# Design review: a minibinder against an oxidoreductase-like domain-containing protein

The target was an oxidoreductase-like domain-containing protein from Gammaproteobacteria, possibly one domain of the full protein. Its site was largely helical, combining nonpolar side chains with several arginines.

Target sequence: MKPDVRIAMQQFIDQARETFPFGRPEAEVCNGPCDGCSMKLLAFLETELDDWESRIASGDRPGLAEFSRLMRTSRKIARVLHRGGLMDALPDR

Starting binder, 66 residues: DEEEEVKEMFEKLSEAFEQAEDEDEWIEIAVEFIIRFAEQNRGSFAAFLSALEVFEKFLEEFEKKD

Computed backbone of the complex, before any changes:
Amino acid sequence: MKPDVRIAMQQFIDQARETFPFGRPEAEVCNGPCDGCSMKLLAFLETELDDWESRIASGDRPGLAEFSRLMRTSRKIARVLHRGGLMDALPDR
Amino acid sequence: DEEEEVKEMFEKLSEAFEQAEDEDEWIEIAVEFIIRFAEQNRGSFAAFLSALEVFEKFLEEFEKKD
């Protein structure tokens, strides 16, 4: 009942960091030939997440438009990684 | 493509969204949906992608209503 959008944004950032392979070597991220585009997209997304984390720690609050943009960016990057074969490399036991 | 789990989460989101009166509450509900869906599937990349797809459709519908 008392929404706290900064906490919600931090939770999304944390979940994205667990889901996307930001800290993994290129060989684990790409399931085949990798042209580096996937790694550049990951680096971009990580930078966006870090920027938002700093902004919400400073007291900034994301609006719906900004949240939607981050979600859309995350989805586009996730789709690229999925088509590049990342899903076959996920540790899922 | 866990249709049953996605459908259940979609219904919960729809019910909560009908009660949400501002953008902050909407964002909180959306994030909770994404996190719970990802946790149920152990952070599966496919599950996370599916959750984002459902959420993006809701955002488009919400923006069109206004």

The binder met this site with its second and third helices. All structures and changes in binding described here came from computation, not experiment. Each variant was built on and compared with the baseline, the best design up to that point.

## Glu2→Met/Glu28→Gln/Glu56→Asp/Phe58→Val

Binder Glu28 lay against target Pro3, and Glu56 formed salt bridges with target Arg72 and Arg75; Glu2 and Phe58 had no consistent target partner. The variant ranked better and became the baseline. Gln28 still met Pro3, the shorter Asp56 kept both bridges, and binder Leu52 gained contact with target Phe12. These small differences did not clearly explain the gain.

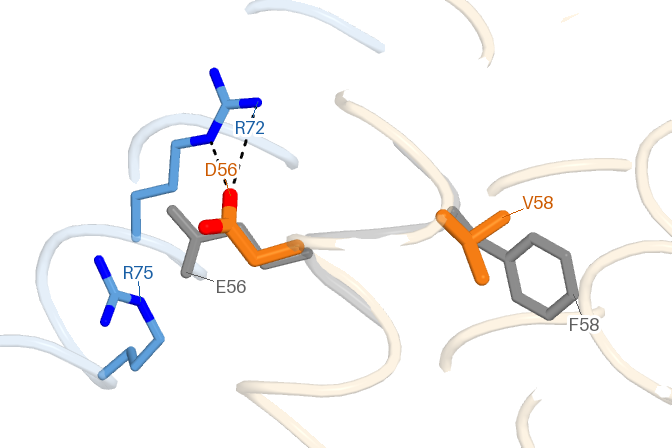
Glu56→Asp/Phe58→Val with target Arg72 and Arg75, showing old side chains in gray, new ones in orange and target residues in blue. In every panel, a dashed line is a polar contact in that particular model; the text counts only contacts that most of the models share.

## Asp24→Asn/Ile27→Thr/Val31→Gln/Phe45→Trp

Binder Asp24 paired with target Arg61, Ile27 and Val31 shared target Phe67, and Phe45 sat among target residues including Phe20, Ala78 and Leu81. Predicted affinity was far lower, and the baseline stood. The variant could not be placed reliably. Making two nonpolar contacts polar may have been costly, as may the lost charge or bulkier ring.

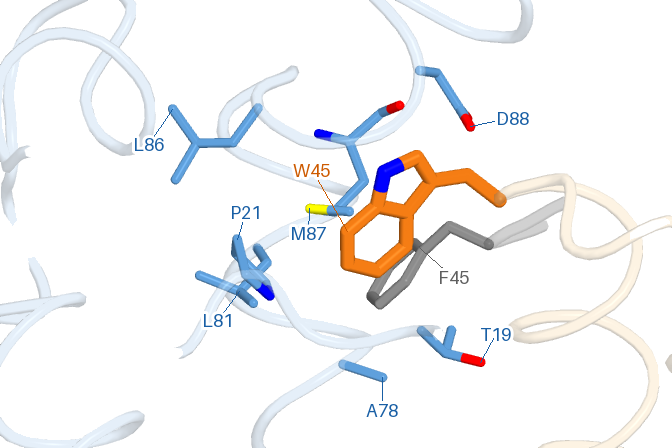
Phe45→Trp overlaid on the baseline pose, with target Thr19, Ala78, Leu81 and Met87.

## Glu23→Ser/Arg42→Met/Phe48→Trp/Glu63→Val

Binder Phe48 nestled against target Phe12, Ala16 and Phe20. Glu23 hydrogen-bonded to the target's Leu64 backbone, Glu63 paired with its Arg72, and Arg42 grazed its Asp92. The replacements ranked far worse and were dropped. No dependable binding geometry emerged; tryptophan may have been too large here, although two acidic contacts were removed as well.

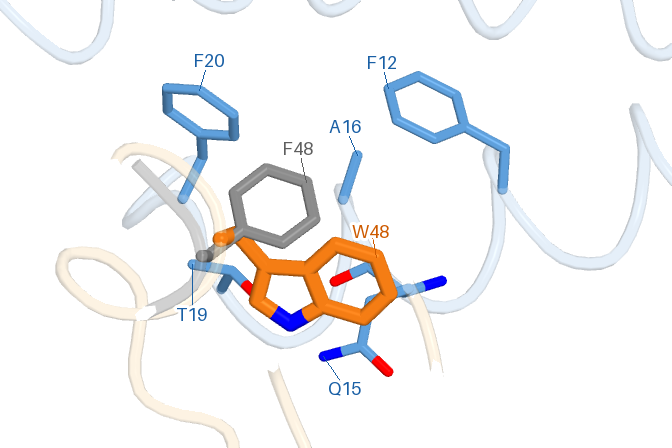
Phe48→Trp overlaid on the baseline pose, with target Phe12, Ala16 and Phe20.

## Gly43→Asn/Phe45→Leu/Leu49→Ile/Glu53→Asp

Binder Gly43 made no lasting target contact, Phe45 and Leu49 both touched target Ala78 and His82, and Glu53 bridged to target Arg79. The modelled interaction got stronger, and all four replacements were carried forward. Asn43 hydrogen-bonded to target Gln15, while Asp53 paired with target Arg75 as well as Arg79. Ile49 kept its predecessor's partners, and Leu45 gave up target Thr19 and Met87. The added polar contacts plausibly outweighed the losses.

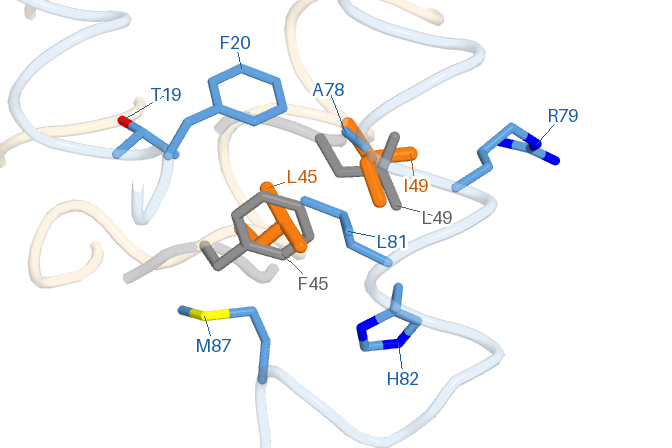
Phe45→Leu/Leu49→Ile with target Phe20, Ala78, Arg79 and His82.

## Glu23→His/Leu45→Ile/Asp56→Asn

Binder Glu23 rested on target Leu64, Leu45 reached target Phe20, and Asp56 bridged target Arg72 and Arg75. The set was predicted to be harmless but no improvement, so it was not kept. His23 retained Leu64, Ile45 lost Phe20, and Asn56 only brushed the arginines. This suggested that a negative charge at binder position 56 was dispensable.

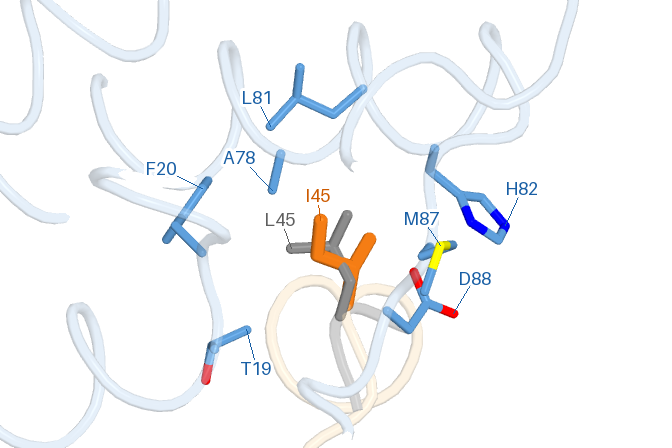
Leu45→Ile with target Phe20, Ala78, Leu81 and His82.

## Asp24→Glu/Ile35→Leu/Phe55→Tyr/Leu59→Tyr

Binder Asp24 touched target Val5, Ile35 target Gln11 and Gln15, Phe55 target Ser68 and Met71, and Leu59 target Leu64. Predicted affinity stayed about the same, leaving the baseline in place. Glu24 reached target Arg61 and Tyr55 hydrogen-bonded to Ser68, but binder Ile34, Ala38 and Leu52 each lost some packing. Gains and losses may have cancelled.

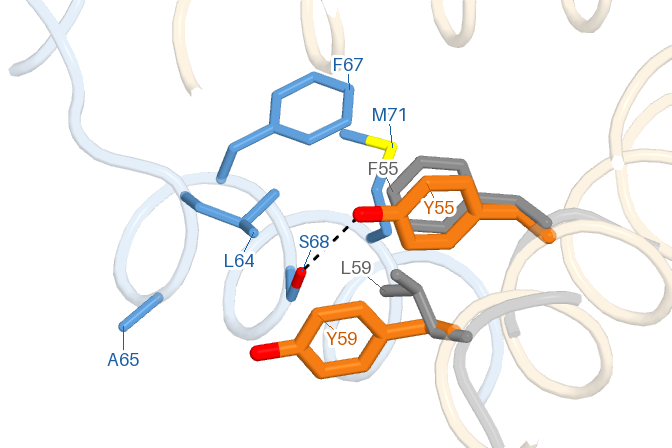
Phe55→Tyr/Leu59→Tyr with target Leu64, Phe67, Ser68 and Met71.

## Asp24→Leu/Ile27→Asn/Ile49→Tyr/Phe55→Tyr

Binder Asp24 and Ile27 shared target Val5, with Ile27 also covering target Gly63, Leu64 and Phe67. Ile49 lay by target Ala78, and Phe55 by target Met71. This variant ranked worse and was set aside. It adopted a different pose, with Tyr49 hydrogen-bonding to target Ser74 and Asn27 keeping only Leu64. Lost nonpolar packing and a larger residue at 49 may have displaced the binder.

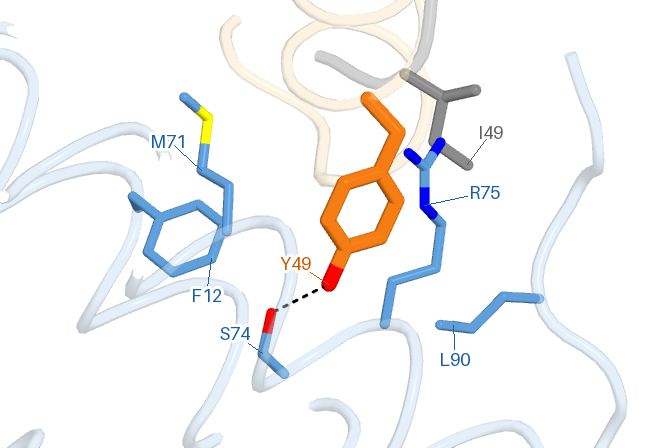
Ile49→Tyr with target Phe12, Met71, Ser74 and Arg75, the baseline overlaid on the variant's pose.

## Ile27→Val/Ser44→Ile

Binder Ile27 spanned target Val5, Gly63, Leu64 and Phe67, whereas the loop residue Ser44 just skimmed target Thr19. The pair was predicted to weaken binding greatly and was dropped. Val27 lost Val5 and Gly63, and Ile44 gained nothing. Either the shorter reach or a branched side chain straining the loop could have been responsible.

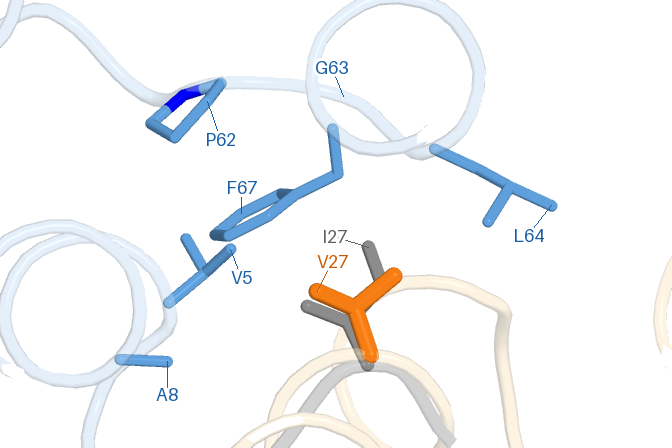
Ile27→Val with target Val5, Gly63, Leu64 and Phe67.

## Arg42→Phe/Leu52→Glu

Binder Arg42 leaned on target Arg93, while Leu52 sat among target Phe12, Met71, Ser74 and Arg75. The modelled interaction got much weaker, and the baseline held. The binder's placement was uncertain, but burying a carboxylate beside phenylalanine and methionine would probably be costly, because the charge must shed its surrounding water.

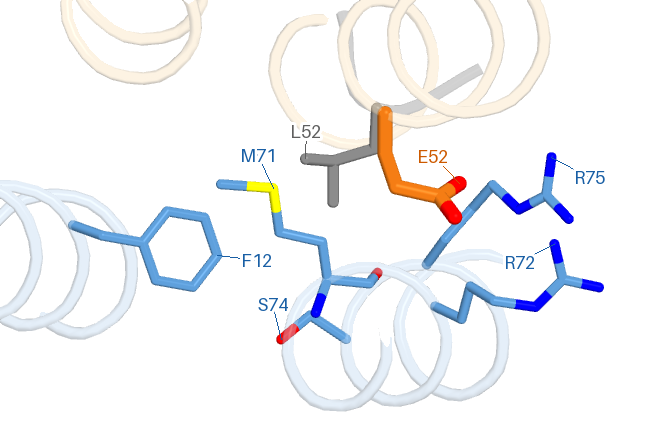
Leu52→Glu overlaid on the baseline pose, with target Phe12, Met71, Ser74 and Arg75.

## Ser44→His/Asp56→Phe

Binder Ser44 lightly touched target Thr19, and Asp56 paired with target Arg72 and Arg75. The variant ranked far worse and was not adopted. Phe56 lay on target Leu64 and Ser68, His44 grazed target Gln15, and binder Leu45 and Phe48 lost some contacts. A disturbed loop or the missing salt bridges might have contributed; this variant alone could not separate them.

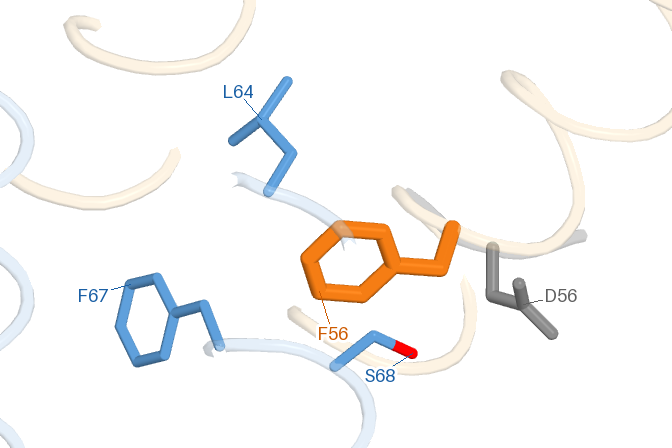
Asp56→Phe with target Leu64, Phe67 and Ser68, the baseline overlaid on the variant's pose.

## Glu39→Lys/Asp56→Phe

Binder Glu39 had only marginal contact with target Gln15, and Asp56 again began with its arginine bridges. Predicted affinity was higher, making this the baseline. Here Phe56 lay against target Ser68, Met71, Arg72 and Arg75, while Lys39 stayed peripheral. The ring probably suited the methionine and the arginines' hydrocarbon stems. This pointed to His44 as the previous variant's problem, though Lys39 may also have helped.

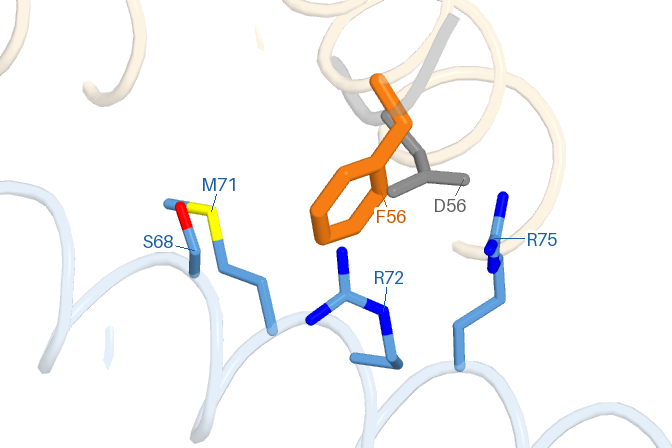
Asp56→Phe with target Ser68, Met71, Arg72 and Arg75.

## Ile34→Leu/Leu45→Pro/Asp53→Ser/Phe55→Glu

Binder Ile34 and Phe55 both met target Met71, Leu45 lay among target Phe20, Ala78, Leu81 and His82, and Asp53 bridged target Arg75 and Arg79. The combination was predicted to be very harmful and was discarded. Leu34 moved to target Phe12, Pro45 touched only target Met87, and Ser53 and Glu55 scarcely engaged. Lost packing, lost bridges and proline's constrained backbone were all plausible causes.

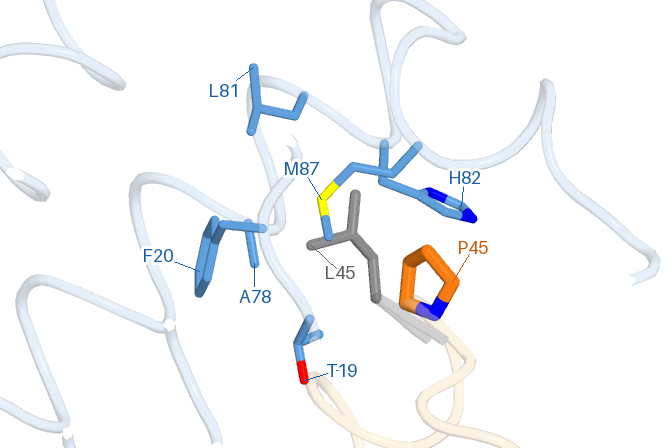
Leu45→Pro with target Phe20, Ala78, Leu81, His82 and Met87.

## Ile27→Leu/Leu45→Phe/Glu63→Lys

Binder Ile27 covered target Val5, Gly63, Leu64 and Phe67, Leu45 occupied the pocket by target Phe20, and Glu63 had no stable partner. These replacements were predicted to strengthen binding and entered the baseline. Leu27 kept all but Val5, and Lys63 remained unengaged. The restored Phe45 added target Thr19, Leu86 and Asp88, including a backbone hydrogen bond to Asp88. Fuller packing may have helped, although the reverse replacement had also belonged to an improved variant.

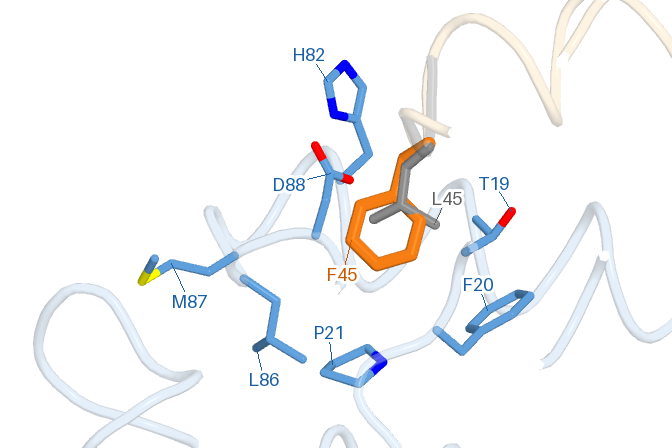
Leu45→Phe with target Thr19, Phe20, Leu86 and Asp88.

## Ser44→Pro/Leu52→Lys/Phe56→Gln

Binder Leu52 and Phe56 both pressed on target Met71 and Arg75, and Ser44 brushed target Thr19 and Asp88. Predicted affinity was much lower, so the baseline remained. No trustworthy pose resulted. Like glutamate before it, Lys52 probably put charge where a nonpolar group fitted, but the other replacements could have shared the blame.

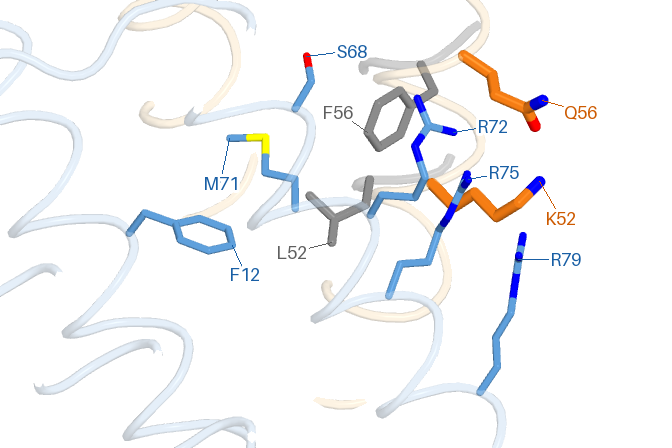
Leu52→Lys/Phe56→Gln overlaid on the baseline pose, with target Phe12, Met71, Arg72 and Arg75.

## Glu25→Tyr/Ile34→Ala/Phe45→Ile/Ala46→Leu

Binder Glu25 touched target Pro3, Ile34 met target Met71, Phe45 reached from target Phe20 to Asp88, and Ala46 grazed target His82. Ranking far worse, the variant was dropped. Tyr25 kept Pro3 and Leu46 settled on His82, but Ala34 lost contact and Ile45 gave up target Leu81, Leu86 and Asp88. Since Ile45 had earlier been tolerated in place of leucine, the truncation at 34 may have mattered too.

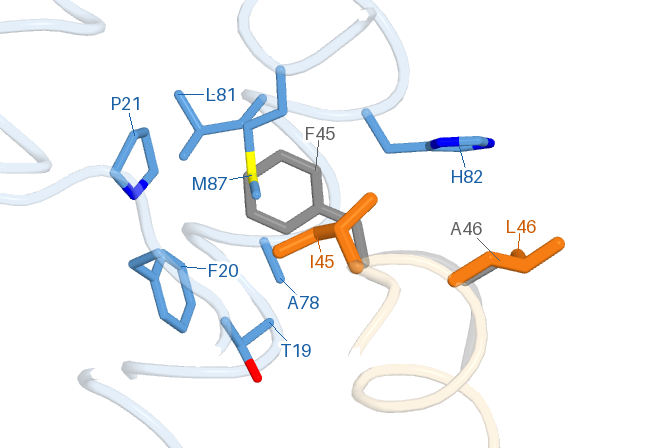
Phe45→Ile/Ala46→Leu with target Phe20, Ala78, Leu81 and His82.

## Leu27→Lys/Arg42→Tyr/Asp53→Pro

Binder Leu27 lay on target Gly63, Leu64 and Phe67, Arg42 skimmed target Pro91, and Asp53 paired with target Arg75 and Arg79. The set was predicted to weaken binding sharply and was not kept. Its contacts could not be assigned with confidence. Charge on a nonpolar patch and proline within a helix were both likely liabilities.

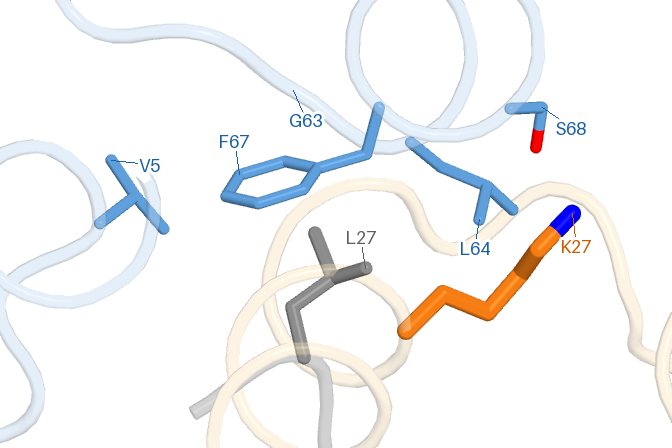
Leu27→Lys overlaid on the baseline pose, with target Val5, Leu64 and Phe67.

## Gln28→Met/Ser44→Pro/Ala46→Ser/Phe48→Glu

Binder Phe48 contacted target Phe12, Ala16, Thr19, Phe20 and Ser74, and Gln28 met target Pro3; Ser44 and Ala46 were marginal. The modelled interaction became far weaker, leaving the baseline unchanged. The pose shifted: Met28 kept Pro3, Glu48 and Pro44 held no lasting contact, and binder Phe45 picked up Phe12 and Ala16. That rearrangement suggested that this patch favored an aromatic partner over a charge.

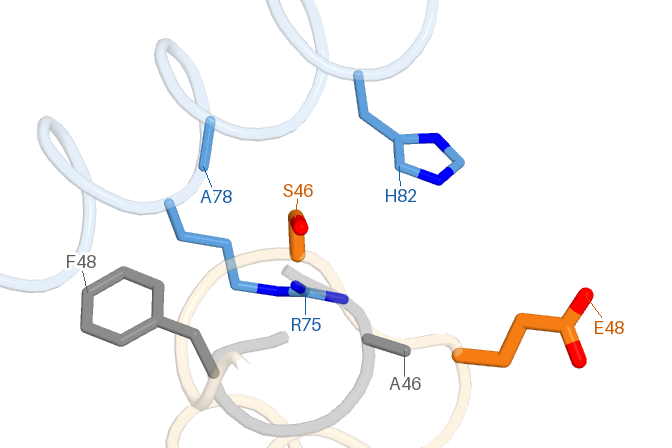
Phe48→Glu/Ala46→Ser with target Arg75, Ala78 and His82, the baseline overlaid on the variant's pose.

## Glu23→Leu/Asn43→His/Phe45→Tyr/Leu52→Tyr

Binder Glu23 touched target Leu64, Asn43 hydrogen-bonded to target Gln15, Phe45 filled the pocket by target Phe20, and Leu52 met target Met71 and Arg75. The variant ranked far worse and was set aside. With no reliable pose, the cause was unclear, though the tyrosines may have crowded the interface or buried unpaired hydroxyls.

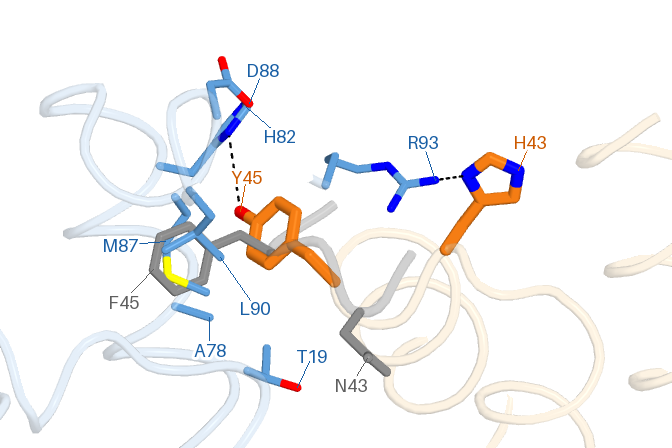
Phe45→Tyr/Asn43→His with target Thr19, Ala78, His82 and Asp88.

## The best design and what the predictions favor

The best design was the baseline formed by Ile27→Leu/Leu45→Phe/Glu63→Lys. It ranked far better than the start and had a confidently predicted interface. Overall it carried Glu2→Met/Ile27→Leu/Glu28→Gln/Glu39→Lys/Gly43→Asn/Leu49→Ile/Glu53→Asp/Glu56→Phe/Phe58→Val/Glu63→Lys, with position 45 back at phenylalanine.

Final sequence: DMEEEVKEMFEKLSEAFEQAEDEDEWLQIAVEFIIRFAKQNRNSFAAFISALDVFFKVLEEFKKKD

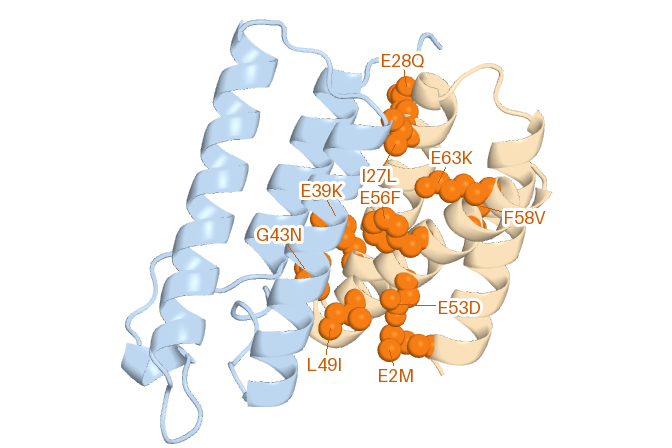
The final complex, with the target pale blue, the binder pale orange and side chains differing from the start as orange spheres.

Because replacements always came in groups, preferences at single positions remain inferences. The predictions favor a nonpolar core: binder Phe48 against target Phe12 and Phe20, phenylalanine or leucine at 45 beside target Ala78 and Leu81, and binder Ile34, Leu52, Phe55 and Phe56 around target Met71. Leucine or isoleucine at binder position 27, together with Val31, extends that core over target Phe67. At the edges, they favor binder Asn43 hydrogen-bonding to target Gln15 and an acid at 53 facing target Arg75 and Arg79, while position 56 needs no charge.

The predictions disfavor charge at binder positions 27, 48 and 52, smaller or polar residues at 27, tryptophan at 45 or 48, tyrosine at 45, 49 or 52, and proline in the third helix. They also favor keeping binder Ser44: despite its slight contact with the target, every variant that replaced it ranked far worse.